# Fitting a nanobody to muconolactone Delta-isomerase

The nanobody covers a patch of muconolactone Delta-isomerase formed mainly by two helical stretches and their neighboring loops. One stretch is rich in arginine, the other carries acidic residues, and both contribute hydrophobic side chains.

Target sequence: MLFHVRMDVAIPRDLDPAERDRLVAREKARALQLQEHGIWVHLWRVVGAYSNISVFDVQDTGELHDLLWSLPLFPFMRVEVTALTEHPSTQRAGQTVAEPTVRPPHT

Starting nanobody: QVQLVESGGGLVQAGGSLRLSCAASGFSRIMVYMAWFRRAPGKEREFVAAIESLDGTTYYTDSVKGRFTISRDHAKNTVSLQMNSLRPEDTAVYYCARQERYDTYFSPELFQYWGQGTRVTVSA

Folding the sequences together gives this model.
């Protein structure tokens, strides 16, 4: 199942700098791991903000919840979740279109 | 609901082997760490071994390296601890635990879910 997720991160200014750096490094490692396993399908920077727009491919809402809670920076996040399903007009692997786009307008 | 149930404890002579099992309801590919801790009489819980759910990376306390092997069986929703070359100082109650957050700091207070424990006694 696909979920669109927006994460807005606000790390407290008074967090010990060494602990902040450790958590940020662990967050990056977890994000890379989940991308390598095809679970974190898209990860995009929101221009000008400490925020991302992501797409996750998970089994259900429970798995998504556990995933988000596993993130080292989750205590400092505001999260918005939108459930997605396949669109009837979605281009599939092996389908031919007259003028394919390099980046689809929405993912 | 996450539930953890240990089994496989018992009495064994020094140099022997035991295999502990932990049945984990709600075990999934995105669970972070499953770990074994132990508590000897009169001591605090200490870290023994951990396995990362997704990549299978393993960690061991120094005193058990080369003797103990942590493994997972995704099909049976179990995590096991194979304990070889057992010593009297390995005598303890062994606990299965699950860490909620992705972090390699294996302190007992960072684990949210615990089993009831299984007793291992190693006689001289």
């Amino acid at each position: 199942m696909l979920f669109h997720v927006r994460m807005d991160v606000a790390i407290p200014r008074d967090l010990d700098p060494a602990e902040r750096d450790r958590l940020v490094a662990r967050e990056k490692a977890r994000a890379l791991q989940l991308q390598e396993h095809g679970i974190w399908v898209h990860l995009w920077r929101v221009v000008g903000a400490y925020s991302n727009i992501s797409v996750f491919d998970v089994q259900d809402t429970g798995e998504l919840h556990d995933l988000l809670w596993s993130l080292p920076l989750f205590p400092f996040m505001r999260v918005e979740v939108t459930a997605l399903t396949e669109h009837p007009s979605t281009q599939r692997a092996g389908q031919t279109v007259a003028e394919p786009t390099v980046r689809p307008p929405h993912t | 609901q996450v539930q953890l149930v240990e089994s496989g404890g018992g009495l064994v002579q020094a140099g022997g082997s035991l295999r502990l099992s932990c049945a984990a309801s709600g075990f999934s590919r995105i669970m972070v760490y499953m770990a074994w801790f132990r508590r000897a009489p009169g001591k605090e819980r200490e870290f023994v071994a951990a396995i990362e759910s997704l990549d299978g990376t393993t960690y061991y306390t120094d005193s058990v390296k080369g003797r103990f092997t942590i493994s997972r069986d995704h099909a049976k929703n179990t995590v096991s601890l194979q304990m070889n070359s057992l010593r009297p100082e390995d005598t303890a109650v062994y606990y299965c635990a699950r860490q909620e957050r992705y972090d390699t700091y294996f302190s007992p207070e960072l684990f949210q879910y615990w089993g009831q424990g299984t007793r291992v006694t190693v006689s001289a």

All structures and outcomes here are computed rather than measured, with each effect judged by comparing how a model rates the predicted interfaces. Numbering runs sequentially along each chain and follows no antibody scheme. Target residues are labeled as such, and all others belong to the nanobody, whose binding loops are CDR1, CDR2 and CDR3. Each variant is made from, and compared with, the current lead, the best design up to that point.

## CDR1 and CDR2 against the helices

Q: I30 lies against target E63, D66 and L67, while T57 and P108 make no lasting contact. What do I30F, T57D and P108A do?

A: The variant is predicted to bind better and becomes the current lead. F30 additionally reaches target L34, I39 and V58, and S28 gains a hydrogen bond to target D66. The larger ring probably fills a hydrophobic hollow, though no mutation is tested alone.

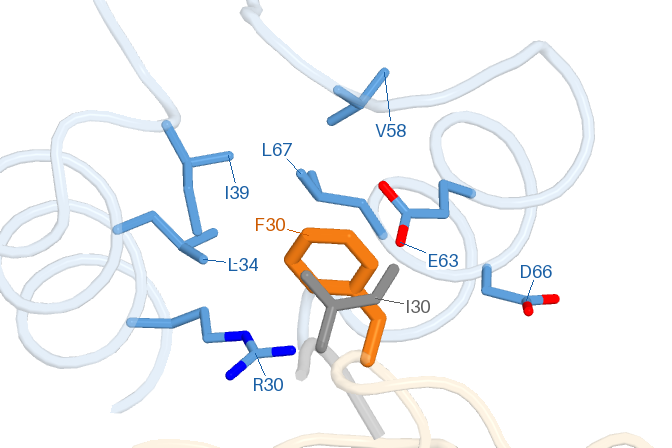
I30F, with the old side chain gray, the new one orange, and target residues, including L34, I39 and V58, blue. The close-ups each come from a single predicted structure, whose polar contacts are dashed; a bond that most other predictions lack is treated as absent in the text.

Q: D55 hydrogen-bonds to target Q33 and H37. How does D55I fare?

A: It is a predicted loss. Isoleucine touches target Q33, L34 and H37 but cannot supply those bonds. The pose shifts and R29 loses its salt bridge to target E63, suggesting that D55 helps position the nanobody.

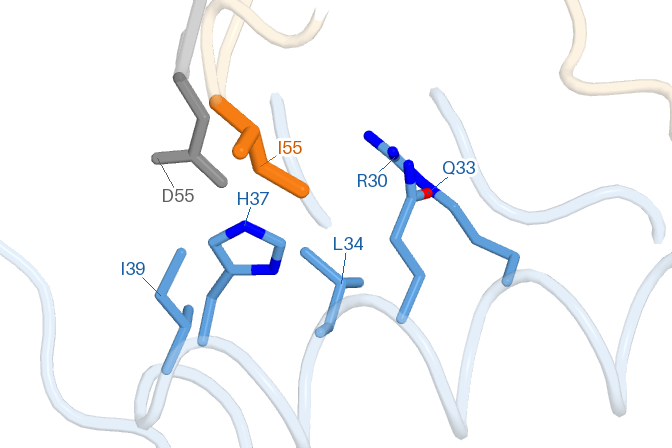
D55I near target Q33, L34 and H37, with the old binder laid onto the new pose.

## Around target R30 and W69

Q: E52 forms a salt bridge with target R30 and a hydrogen bond with target Q33, while E100 hydrogen-bonds to target W69. What follows from E52Y with E100I?

A: The calculation strongly disfavors the pair and cannot place the nanobody reliably. Losing the charge pair is a plausible cause, but either mutation could be responsible.

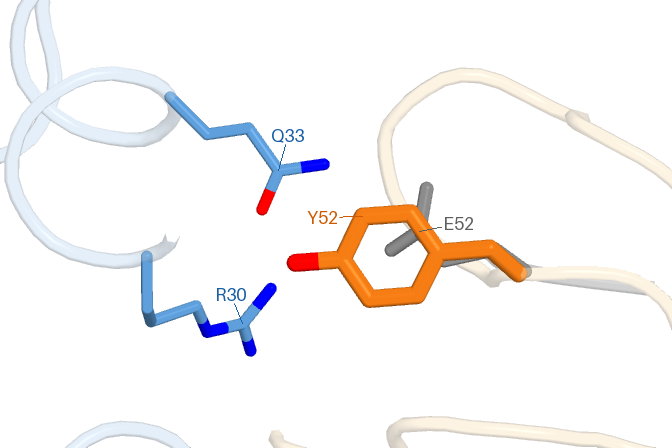
E52Y beside target R30 and Q33, overlaid on the earlier pose.

Q: F30 sits among target L34, I39, V58 and L67. R101 hydrogen-bonds to the backbone of target W69 and lies along target S70, L71, P72 and P75. What about F30R with R101Y?

A: This variant is far less likely to bind, by the model, and no dependable arrangement emerges. Burying a charge among hydrophobic residues may be costly, although R101Y could also contribute.

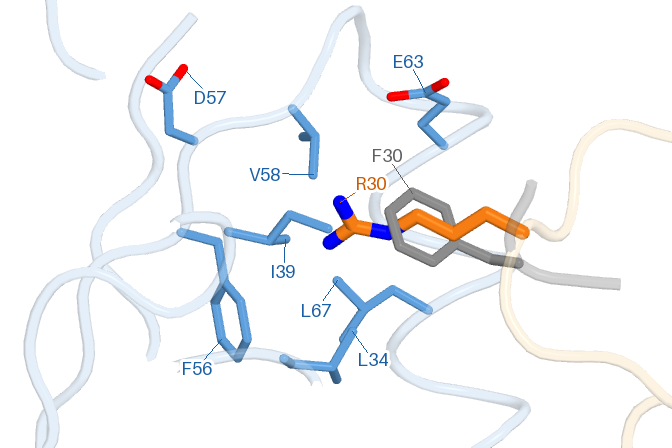
F30R among target L34, I39, V58 and L67, overlaid on the earlier pose.

## Around target R26 and S70

Q: The nanobody's D57 has no stable partner, and T104 only grazes target R26. What do D57T and T104D change?

A: Predicted binding is about the same, so neither is kept. D104 forms a salt bridge with target R26, but an exposed charge pair may do little more than repay the cost of displacing water.

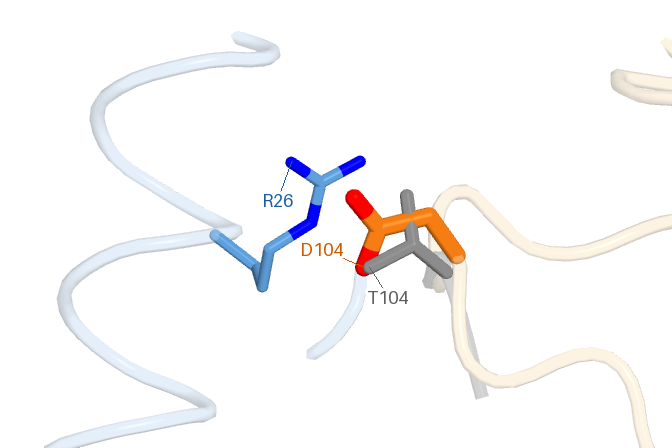
T104D beside target R26.

Q: V32 rests against target S70, and T104 brushes target R26. How does V32P with T104D compare?

A: The calculation favors it, and both mutations enter the current lead. P32 still meets target S70, and D104 pairs with target R26, which loses its contacts with Y33 and Y102. Since T104D brings no gain alongside D57T, proline may be helping by stiffening CDR1, but the comparison does not isolate it.

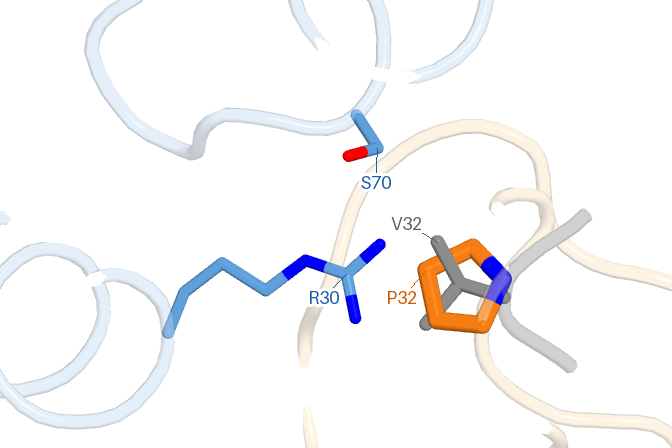
V32P near target R30 and S70.

## Around target Q33, H37 and I39

Q: R29 forms a salt bridge with target E63, and L54 leans on target Q33, H37 and I39. What happens with R29Y and L54H?

A: The predicted loss is large, and the nanobody's placement becomes uncertain. Removing a charge pair while making a hydrophobic contact more polar may undermine two supports at once.

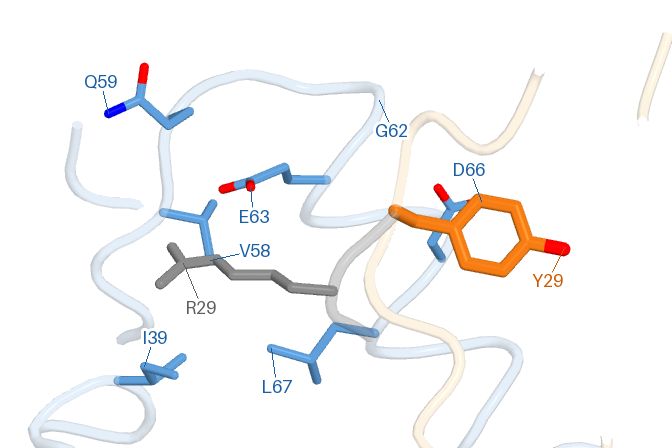
R29Y near target I39, Q59 and E63, overlaid on the earlier pose.

Q: L54 has those same neighbors, and Y105 skims target R22. What is the effect of L54T with Y105E?

A: The variant is predicted to bind far worse. T54 hydrogen-bonds to target R30 and E105 forms a salt bridge with target R22, but position 54 no longer reaches target I39. The new polar links apparently fail to make up for lost packing.

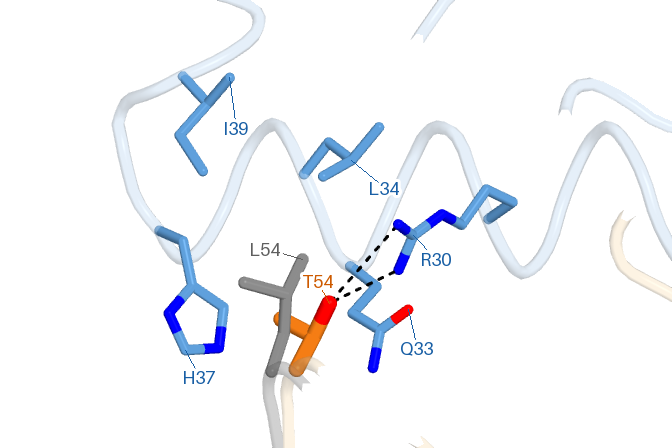
L54T near target R30, Q33, H37 and I39.

## CDR1 and the surface around target E63

Q: F30 occupies the hollow lined by target L34, I39, V58 and L67. Y102 touches target R30 and P72 and shares a backbone hydrogen bond with target S70. How do F30Y and Y102M fare?

A: They are strongly disfavored by the calculation. M102 keeps the same partners, while Y30 loses target L34 and D66. The added hydroxyl may suit the hollow poorly, though losing the ring at 102 could matter too.

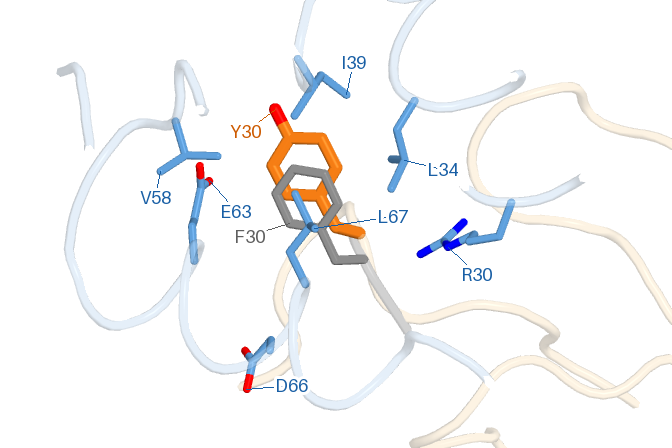
F30Y among target L34, I39, V58 and D66.

Q: R29 pairs with target E63, F30 fills the hollow, and E52 pairs with target R30. What comes of R29K, F30T and E52Y?

A: Binding is much less likely, by the model, which settles on no trustworthy structure. Threonine is probably too small for the hollow, and tyrosine lacks the charge of E52, but their effects cannot be separated.

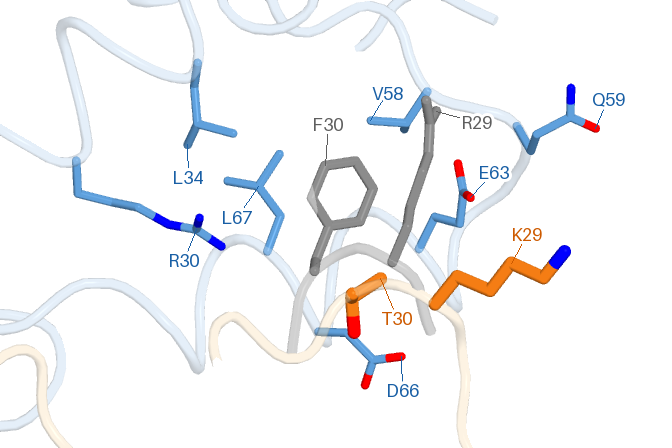
F30T and R29K near target L34, V58 and E63, overlaid on the earlier pose.

Q: F30 lies in the hollow, D55 bonds to target Q33 and H37, and E100 rests on target W69. What do F30Q, D55S and E100M do?

A: They bring a large predicted loss. Q30 hydrogen-bonds to target E63 but gives up target L34, I39 and V58, while M100 stays on target W69. S55 makes neither of aspartate's bonds, and E52 loses its salt bridge. Weakened contacts in both CDR1 and CDR2 probably add up.

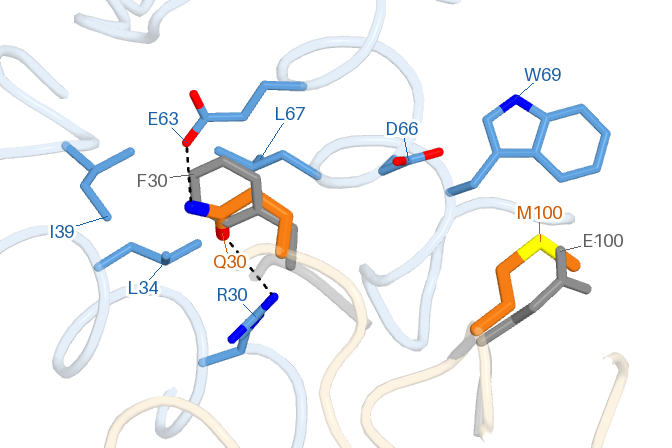
F30Q and E100M with target L34, I39, E63 and W69.

Q: S28 hydrogen-bonds to target D66, next to the link between R29 and target E63. How does S28G with R29Y turn out?

A: It is predicted to bind worse. Neither new residue holds a contact, and F30 loses touch with target D66. This acidic edge seems to prefer polar and positive partners.

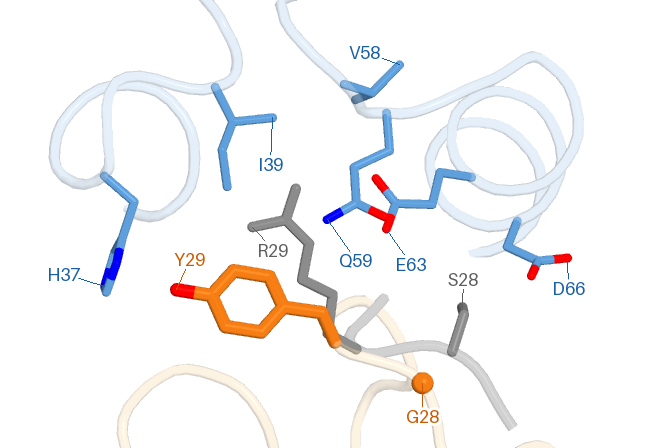
R29Y and S28G near target E63 and D66.

Q: F30 fills the hollow, P32 meets target S70, and D104 pairs with target R26. What if F30I, P32V and D104T restore the starting residues?

A: The calculation heavily disfavors the reversal. I30 misses target L34 and V58, V32 makes only glancing contacts, and T104 cannot form the salt bridge. This supports the three replaced residues as a set, without ranking them.

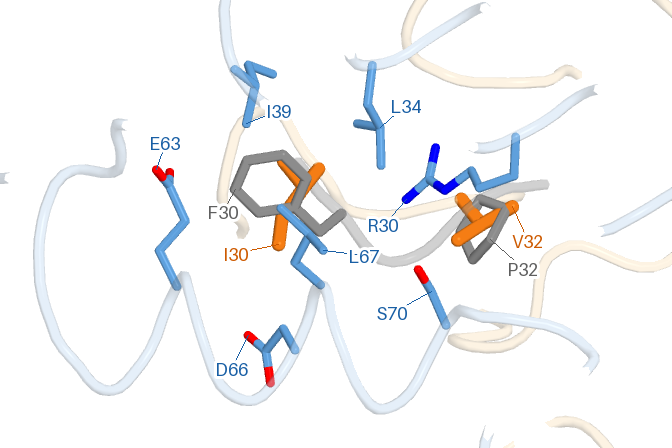
F30I and P32V with target L34, I39, L67 and S70.

Q: R29 pairs with target E63, F30 sits in the hollow, and L54 touches target Q33, H37 and I39. What results from R29K, F30W and L54I?

A: The result is a predicted loss. K29 holds no contact, W30 loses target L34, V58 and D66, and I54 loses target I39. Each mutation preserves chemical class, so shape and reach appear to matter.

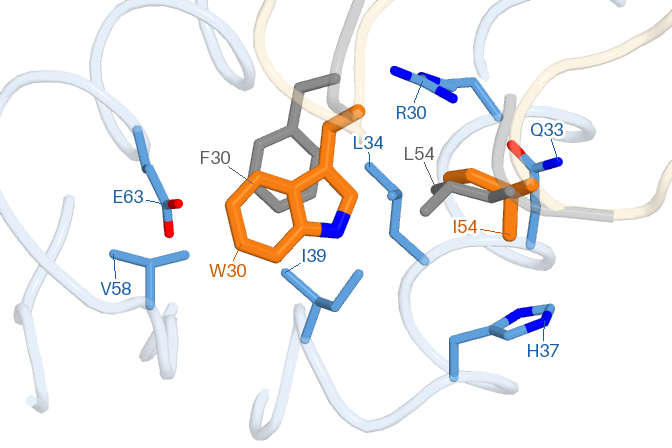
F30W and L54I near target Q33, L34, H37 and I39.

Q: With R29 and F30 placed as before and Y105 just reaching target R22, how do R29K, F30W and Y105R compare?

A: By the model, this variant is less likely to bind. K29 again lacks the salt bridge, and W30 hydrogen-bonds to target E63 but misses target L34 and D66. R105 sits close to target R22 and R26, where like charges may repel.

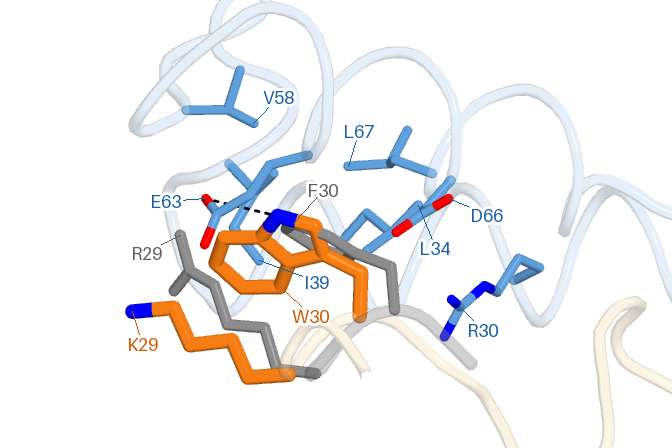
F30W and R29K near target L34, V58 and E63.

## CDR3 and the neighboring loops

Q: E100 contacts target W69, and R101 lies along target L71, P72 and P75. What do E100Q and R101L do?

A: The prediction is essentially unchanged, and the current lead stays. L101 makes only faint contacts, while Q100 bonds to the backbone of target D66, and Y33 and Y102 regain target R26. These gains may offset the lost packing.

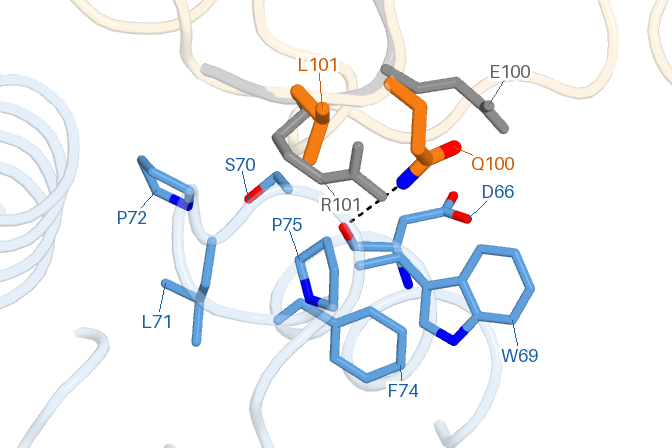
R101L and E100Q with target D66, W69, L71 and P75.

Q: Q99 has no persistent contact with the target. How does Q99R fare?

A: It gives a predicted gain and joins the current lead. R99 has no stable partner on the target either, but Y33 and Y102 engage target R26, and R101 meets target S70. The effect is presumably indirect, perhaps through the shape of CDR3.

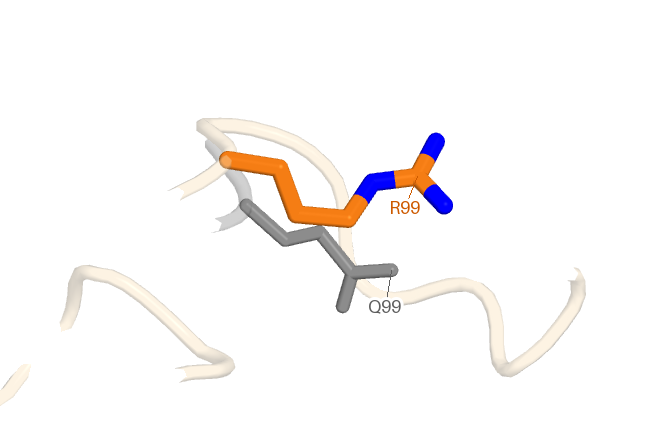
Q99R, with no target residue close enough to be drawn.

Q: R29 pairs with target E63, L54 touches target Q33, and E100 grazes target W69 and S70. What follows from R29F, L54D and E100M?

A: The variant is predicted to bind far worse, with a placement too uncertain to read contacts from. Losing the salt bridge and putting a charge in place of leucine are both plausible causes.

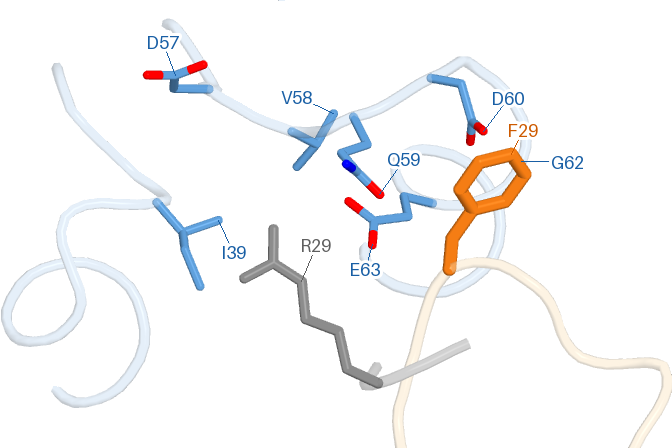
R29F near target I39, Q59 and E63, overlaid on the earlier pose.

## The whole interface

The best design overall carries I30F, V32P, T57D, Q99R, T104D and P108A, and it is predicted to bind far better than the start, with a confidently modelled interface.

Final nanobody: QVQLVESGGGLVQAGGSLRLSCAASGFSRFMPYMAWFRRAPGKEREFVAAIESLDGDTYYTDSVKGRFTISRDHAKNTVSLQMNSLRPEDTAVYYCARRERYDDYFSAELFQYWGQGTRVTVSA

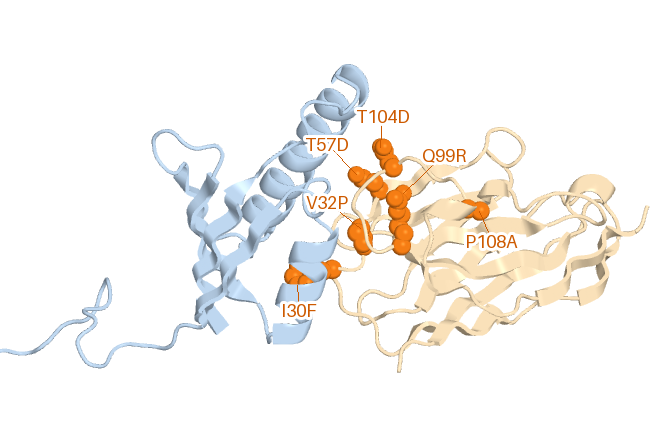
The final complex, with the target pale blue, the binder pale orange, and side chains that differ from the start as orange spheres.

The predictions favor a hydrophobic anchor surrounded by matched polar partners. In CDR1, that means phenylalanine at 30 in the hollow of target L34, I39, V58 and L67, with serine at 28 and arginine at 29 facing target D66 and E63. In CDR2, they favor an acid at 52 for target R30, leucine at 54, and aspartate at 55 to bond with target Q33 and H37.

In CDR3, the favored design lays the ring of Y102 against target R26, R30 and P72, and offers the acids D103 and D104 to target R22 and R26, although D103 is never varied. Proline at 32 is favored together with D104, and arginine at 99 appears to help indirectly. Positions 100 and 101 tolerate at least one paired change.

The calculation disfavors every variant that replaces R29, F30, E52, L54 or D55, though most of these carry several mutations, so individual blame is uncertain. The changes it argues against are resizing the anchor or making it polar, stripping the surrounding salt bridges and hydrogen bonds, and trading close packing for new polar contacts.